Designing a minibinder against bat uteroglobin

How does a small protein get a specific grip on a site made mostly of oily side chains? The target, uteroglobin from Microchiroptera, presents helices and loops rich in leucine, valine, alanine and phenylalanine, with a few charges among them. Such groups offer little hydrogen bonding to orient a partner.

The target sequence is: MKLALSLLLVTLALCCSDANAKTCPALQNEARAFLLDIKPLFHSILKTFPAPEPAYHSTMAVKYCVDRMSFSNRHKIYDVVEAIVDKCNE

The starting binder, 90 residues with four helices, is: PSFADLIKFHAALVDLLLILAKGDDDEEVPEKIVSFSTKLRKKVRENPDMSDEEIEKMVKEENKGLLPKDSEKLRIAFLKAVREAKKAEQ

Backbone model:
Amino acid sequence: MKLALSLLLVTLALCCSDANAKTCPALQNEARAFLLDIKPLFHSILKTFPAPEPAYHSTMAVKYCVDRMSFSNRHKIYDVVEAIVDKCNE
Amino acid sequence: PSFADLIKFHAALVDLLLILAKGDDDEEVPEKIVSFSTKLRKKVRENPDMSDEEIEKMVKEENKGLLPKDSEKLRIAFLKAVREAKKAEQ
């Protein structure tokens, strides 16, 4: 799990270091859906990324767990994502 | 971005949520995450040959006070989603 956290922060940093405006807005929109939007809306956005059905099912299971976490913390993480994207676009 | 990239990004967001859940009364955690992301991006940009092991060491050192302890349910769901995404790529 320490490795997963390490990969998480590296992935976030590398995404911003690429300075790809299309990639950053797409990830920002998807992050909002994952953290803040209701499950049917997230599912619709998720389906725009080609994947086999079992991958969607497993991802929706994660969304169910995320929704049990506090809205305040989810909103704070989205604010962090937004701040990182803003820095990427400077 | 591919669906595999999206799964890694979801992993990133979950680990950040777990960090906030651990220190829910600490308003500094979101700022520390953004600051770390900025530092990592700069180091990766300045050292394009940096190995995955070197990146992992840097992330571990910066995350000592941020590591989540006990959200096993979310970790299990996340690992399941990663495994399903890897199967889909094969």

Every structure here is predicted, and every outcome is inferred from those predictions rather than measured. Each mutant is made from, and compared with, the best design so far, called the baseline. Edits always refer to the binder.

What happens with the conservative edits D15N in helix 1 and L79I and E84D in helix 4? Predicted binding is essentially unchanged. Binder position 15 lets go of target Leu5 and position 79 loses a faint contact with target Met1, while position 84 trades packing against target Ser58 for a hydrogen bond to it. These differences may be minor or may cancel, and the start remains the baseline.

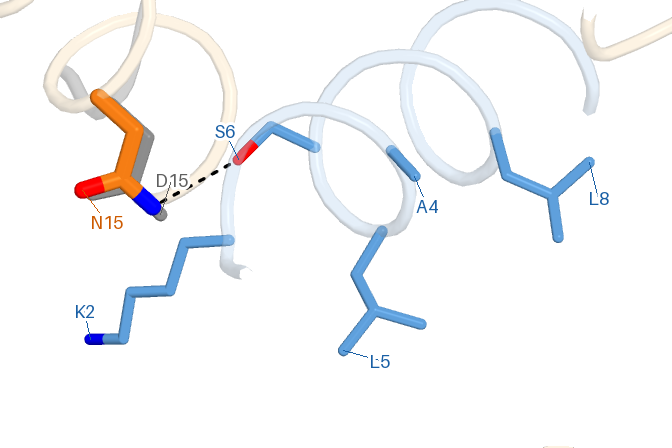
D15N is shown near target Leu5 and Leu8, with the old side chain gray, the new one orange and target residues blue. These views use one predicted model apiece and draw its polar contacts as dashes; the text counts only contacts that most of the models share.

How do F3Y and A11P in helix 1 fare alongside D24L in a loop and E84D? The mutant ranks lower and is dropped. It cannot be placed reliably on the target, so any explanation is tentative. Binder Phe3 had nestled among target Leu46, Ala51, Ala55 and Tyr56, where an added hydroxyl may fit poorly, and proline may break helix 1.

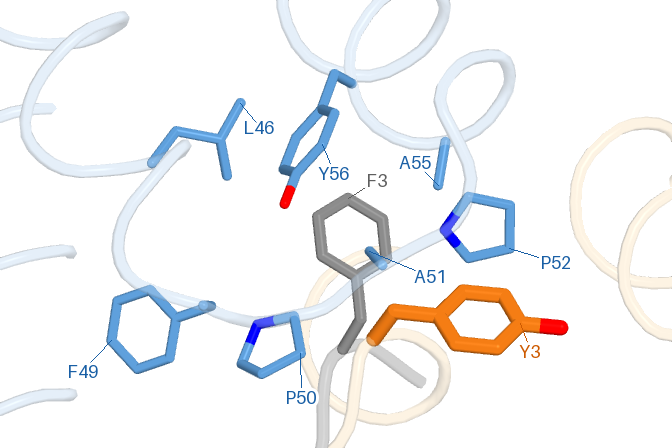
F3Y is shown with target Leu46, Ala51, Ala55 and Tyr56.

What about L6F, L16H and L17M in helix 1, with E56D in helix 3? Predicted binding is reduced, so the baseline stands. Binder Leu16 and Leu17 had both rested on target Ile77, with Leu17 also reaching target Leu35 and Met69. Polar histidine may suit that patch badly, but the mutant's position is too uncertain to trace new contacts.

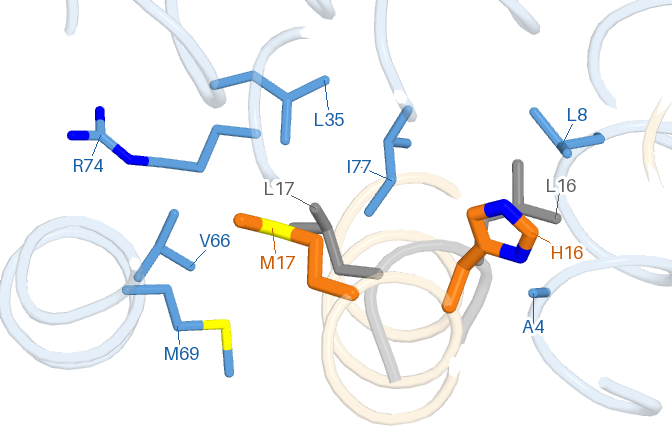
L17M and L16H appear beside target Leu35, Met69, Arg74 and Ile77.

Does I55G, which removes a side chain from helix 3, make a difference? The mutant ranks about level and is not kept. Contact with target Val10 disappears, along with some helix 4 packing, while the binder picks up target Leu3 and Leu7 elsewhere. Binder Ile55 seems dispensable.

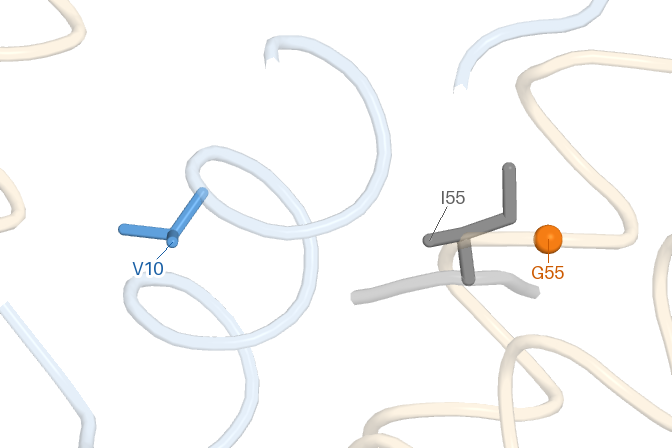
I55G is shown with target Val10.

What follows from A12F in helix 1 and E27A in helix 2? The prediction is roughly a tie, leaving the baseline in place. The binder shifts, position 12 moves from target Leu8 to Leu7, and the salt bridge from binder Glu27 to target Lys76 vanishes. Either that bridge is worth little or the new ring compensates.

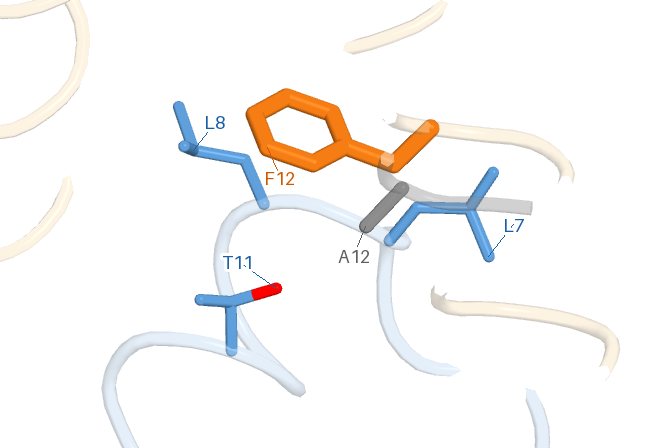
A12F is shown beside target Leu7, Leu8 and Thr11.

Suppose A12E is paired with L74Y in helix 4: how does that rank? It ranks higher and becomes the baseline. Where binder Ala12 touched target Leu8, glutamate lies along target Leu7 and hydrogen bonds to target Thr11. Binder Tyr74 keeps target Cys65 and exchanges target Met69 for Val62. The binder also shifts, bringing its Ile19 and Leu20 onto target Met1. Either edit could be responsible.

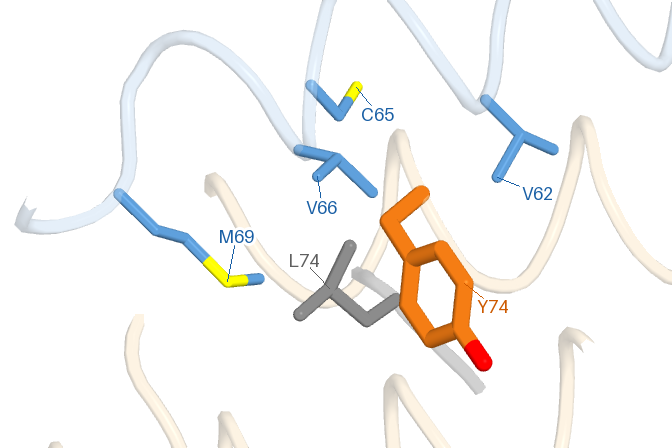
L74Y is shown with target Val62, Cys65, Val66 and Met69.

Can L6I, a swap between isomers in helix 1, matter? Predicted binding is greatly improved, and the edit is carried forward. Both side chains lie against target Glu30 and Phe49. Elsewhere, binder His10 regains packing with target Glu30, binder Ala77 meets target Val62, and binder Leu17 leaves target Leu35. Branching nearer the backbone may adjust how the helix sits, but these contacts hardly explain so large a gain.

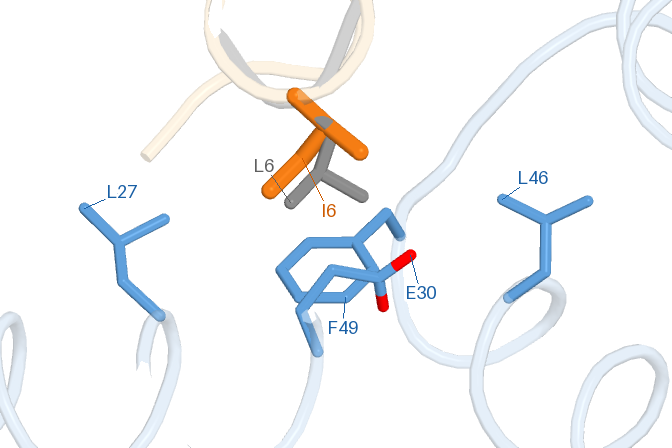
L6I appears among target Leu27, Glu30, Leu46 and Phe49.

What if the binder's N-terminal stretch takes P1V, F3L, I6E and F9I? This mutant falls far behind in the prediction and is discarded. No dependable arrangement of the complex emerges. Binder Glu6 would put a negative charge beside target Glu30, and replacing both phenylalanines shrinks side chains that covered hydrophobic patches. Either change could contribute.

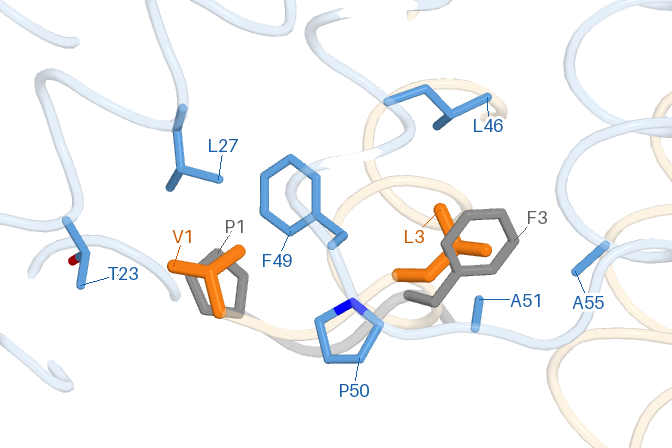
F3L and P1V are shown with target Thr23, Leu27, Leu46 and Phe49.

How does the binder respond to F9L in helix 1, P30Q in helix 2 and F78H in helix 4? It ranks better, and all three edits join the baseline. Binder Leu9 only grazes the patch around target Leu27 and Ala31 that phenylalanine covered, and position 78 stays marginal beside target Val62. Binder Gln30, however, turns a faint contact with target Met1 into packing and a backbone hydrogen bond, while binder Glu31 gains target Leu3. A firmer hold on the target's N-terminus is a plausible reason.

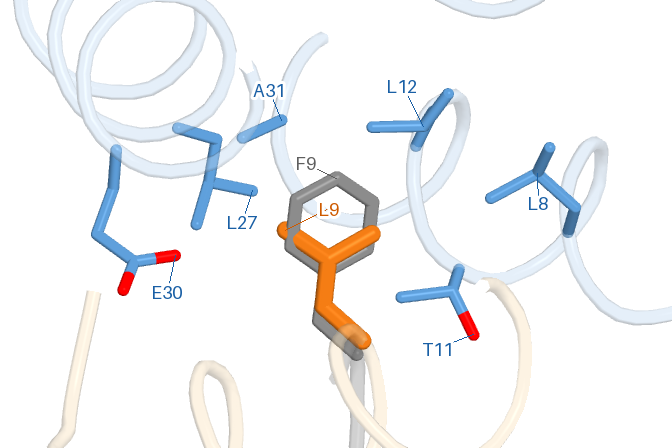
F9L is shown with target Leu8, Leu12, Leu27 and Ala31.

What do P1I, F3I, L16Q and L17D do together? Predicted binding is sharply reduced, and none is kept. The model finds no trustworthy placement for the binder. Its Leu16 and Leu17 had covered the surface around target Ile77, and burying an amide and a carboxylate there is probably costly. The loss of binder Phe3's ring may add to the damage.

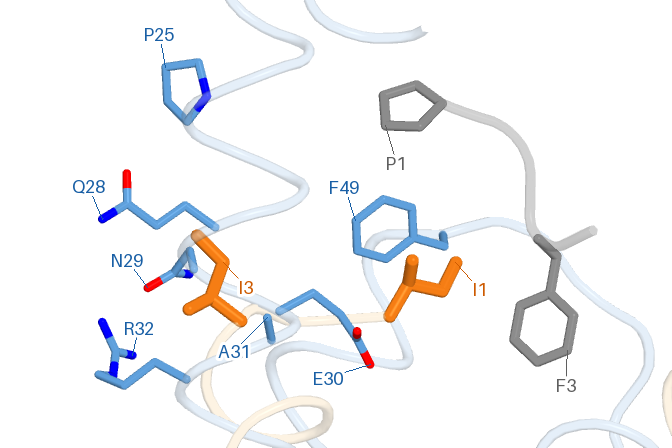
F3I and P1I, with the mutant laid onto the baseline's pose, are shown with target Pro25, Gln28, Glu30 and Phe49.

And if L16Q comes with P1K and I19S? The mutant ranks far worse and is set aside. Binder Gln16 keeps target Ile77 but loses target Met1, Ala4 and Leu5. A turn along helix 1, Ser19 gives up target Met1, and binder Glu27 loses its hydrogen bonds to the backbone of target Met1 and Lys2. Releasing the target's N-terminus looks harmful, although binder Lys1 also leaves target Ala26 and Phe49 for Asp18.

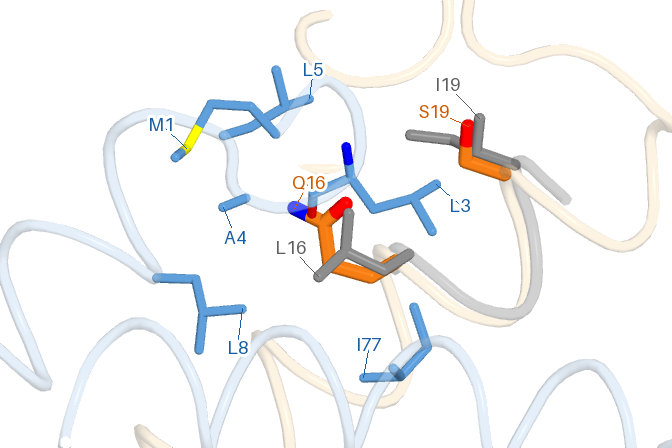
L16Q and I19S appear near target Met1, Ala4, Leu5 and Ile77.

Where do I6R, E12D and E84Y leave the design? It comes out far behind in the prediction, so the baseline holds. Binder Arg6 forms a salt bridge with target Glu30, and positions 12 and 84 keep their partners. Yet binder Phe3 loses target Leu46 and Tyr56, and binder His10 no longer packs against target Glu30. The long arginine may disturb neighbouring packing that is worth more than the charge pair.

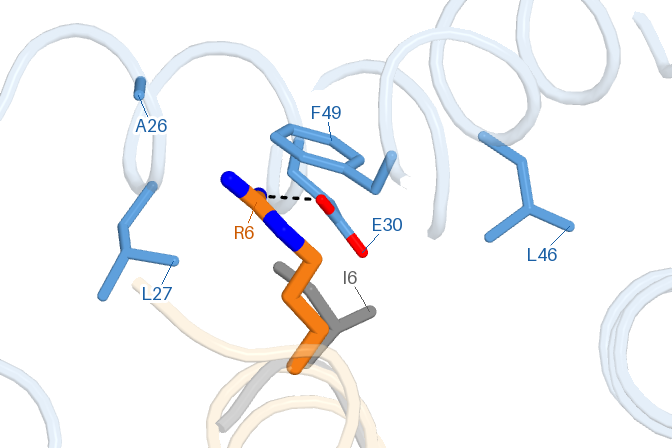
I6R is shown with target Glu30, Leu46 and Phe49.

What comes of F3M, I6L and H10W in helix 1, with Y74L? Predicted binding stays about the same, and the edits are not adopted. Binder Met3 retains only target Ala51. Binder Trp10 gives up histidine's hydrogen bond to target Glu30 but reaches target Leu46 and Thr59, perhaps making up for the missing phenyl ring. Binder Leu6 keeps isoleucine's partners, and position 74 returns from target Val62 to Met69.

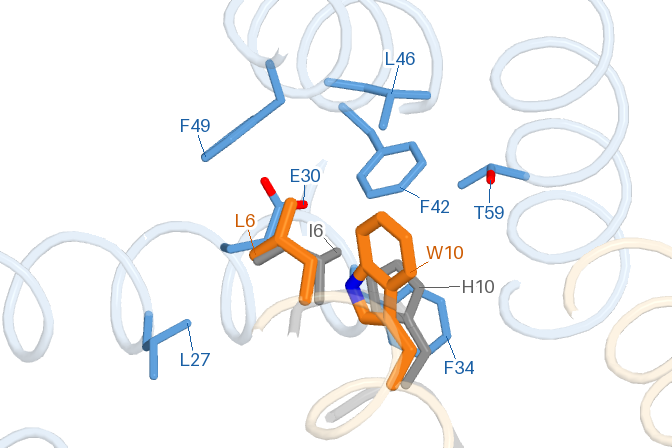
H10W and I6L are shown among target Glu30, Phe34, Phe42, Leu46 and Phe49.

How about V34Y in helix 2, with D70Y and E84V in helix 4? The mutant ranks much lower and is dropped. Binder Tyr70 touches target Met69 but forfeits aspartate's salt bridge to target Arg68, while binder Val84 adds target Pro52. Position 34 exchanges target Ala4 for Leu7, and binder Glu27 and Glu31 lose their hold on the target's first residues. The bulky tyrosine at 34 may pry that segment away.

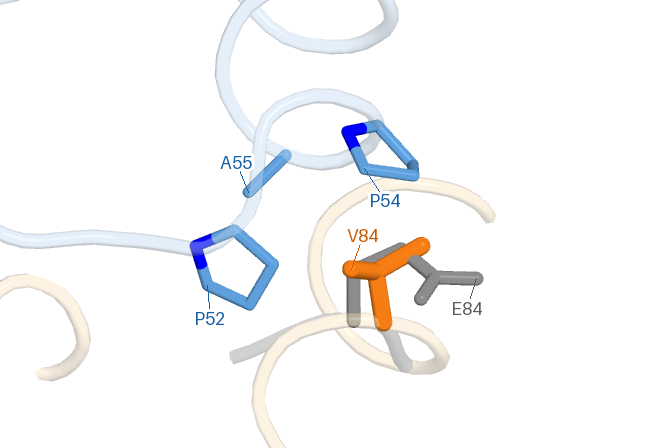
E84V is shown beside target Pro52, Pro54 and Ala55.

What is the effect of K8A in helix 1 with D70E, K73E and Y74L in helix 4? Predicted binding is improved, making this the baseline. The salt bridge to target Arg68 passes from binder position 70 to Glu73, which replaces a lysine that the arginine may have repelled. Binder Leu74 settles against target Cys65 and Met69, so tyrosine is evidently not required there. Position 8 still only brushes target Thr11, and binder Glu12 loses its hydrogen bond to that residue. The credit cannot be divided among the edits.

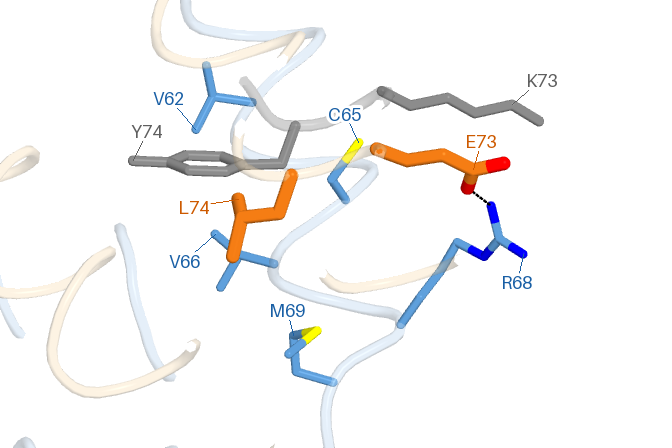
Y74L and K73E appear with target Val62, Cys65, Arg68 and Met69.

What does L13Q do in the middle of helix 1? The ranking hardly moves, and leucine stays. Glutamine keeps target Phe34 but trades target Ala31 and Leu35 for Ile77, while binder Leu9 gains target Thr11 and Cys15. That repacking may explain why a polar residue is tolerated in such oily surroundings.

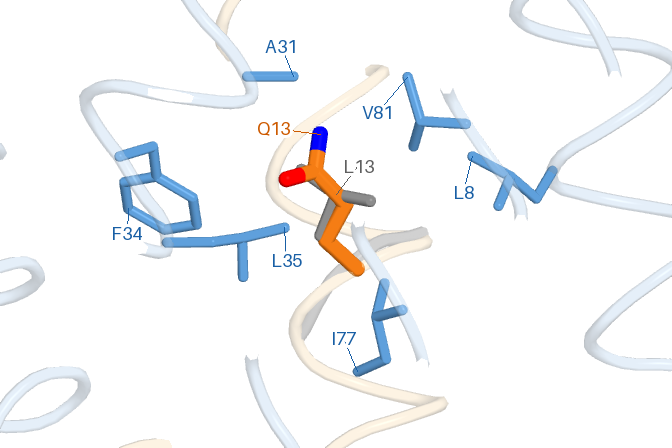
L13Q is shown with target Ala31, Phe34, Leu35 and Ile77.

What if the reversion I6L is joined by L18K, also in helix 1? The mutant comes out about even in the prediction and is not kept. Position 18 has no lasting target contact with either side chain, and position 6 still meets target Glu30 and Phe49. Isoleucine's earlier advantage may therefore depend on the surrounding sequence.

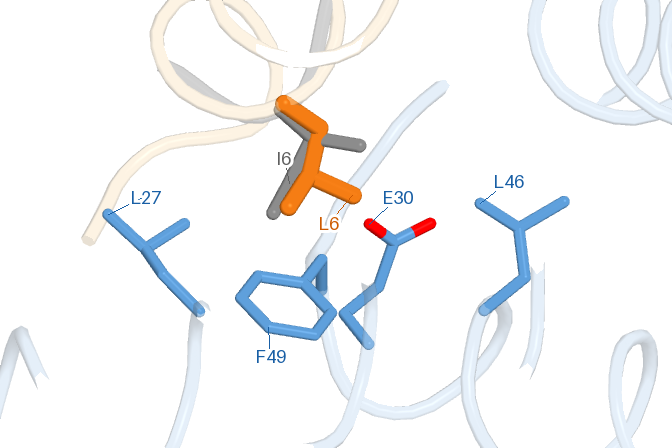
I6L is shown with target Leu27, Glu30, Leu46 and Phe49.

How do E12Q and E27R, which each remove an acid, turn out? The mutant ranks worse, so both glutamates stay. Binder Gln12 holds target Leu7 but loses target Leu8 and Thr11. Binder Arg27 loses the hydrogen bonds to the backbone of target Met1 and Lys2, plausibly because arginine cannot accept them as a carboxylate does. Alanine was tolerated at 27 earlier, but those bonds had not yet formed.

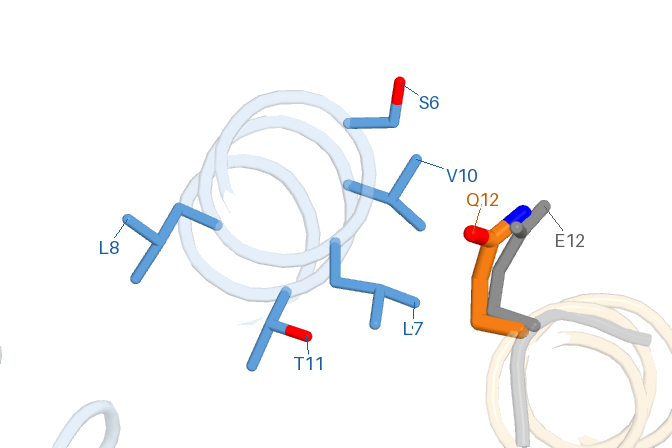
E12Q appears beside target Leu7, Leu8 and Thr11.

The best design overall carries L6I, K8A, F9L, A12E, P30Q, D70E, K73E and F78H, with position 74 back at its original leucine. It ranks far higher than the start, and its interface is predicted with confidence.

Its sequence is: PSFADIIALHAELVDLLLILAKGDDDEEVQEKIVSFSTKLRKKVRENPDMSDEEIEKMVKEENKGLLPKESEELRIAHLKAVREAKKAEQ

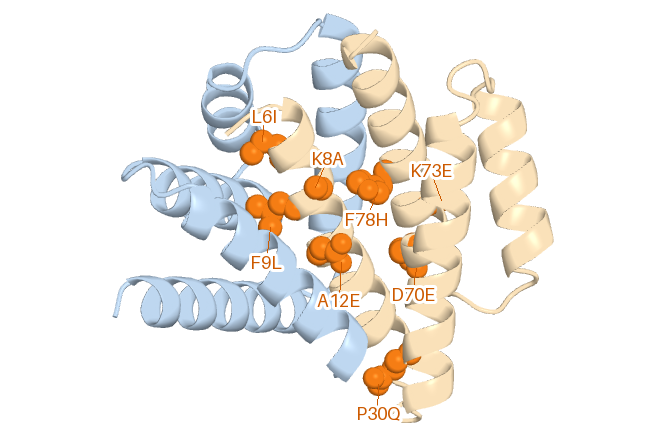
The final complex shows the target in pale blue, the binder in pale orange and the side chains that differ from the start as orange spheres.

What, then, does this target want? The predictions favor a mostly hydrophobic face on binder helix 1. Its Phe3 sits by target Leu46 and Tyr56, its Ile6 by target Glu30 and Phe49, and its Leu16 and Leu17 around target Ile77, while its His10 hydrogen bonds to target Glu30. There is some latitude, since leucine serves at binder position 6 in later designs and glutamine is tolerated at 13.

They also favor designs that hold the target's N-terminus, through backbone hydrogen bonds from binder Glu27 and Gln30 and aliphatic packing from binder Ile19, Leu20 and Val34. On helix 4, the preferred design offers an acid to target Arg68 and a hydrophobic side chain to target Cys65 and Met69.

The changes to avoid appear to be a charge at binder position 6, polar residues at 16, 17 or 19, arginine at 27, a bulky ring at 34 and proline within helix 1. Each appears only alongside other edits, so these warnings are inferences. A new contact is best judged together with whatever it displaces nearby.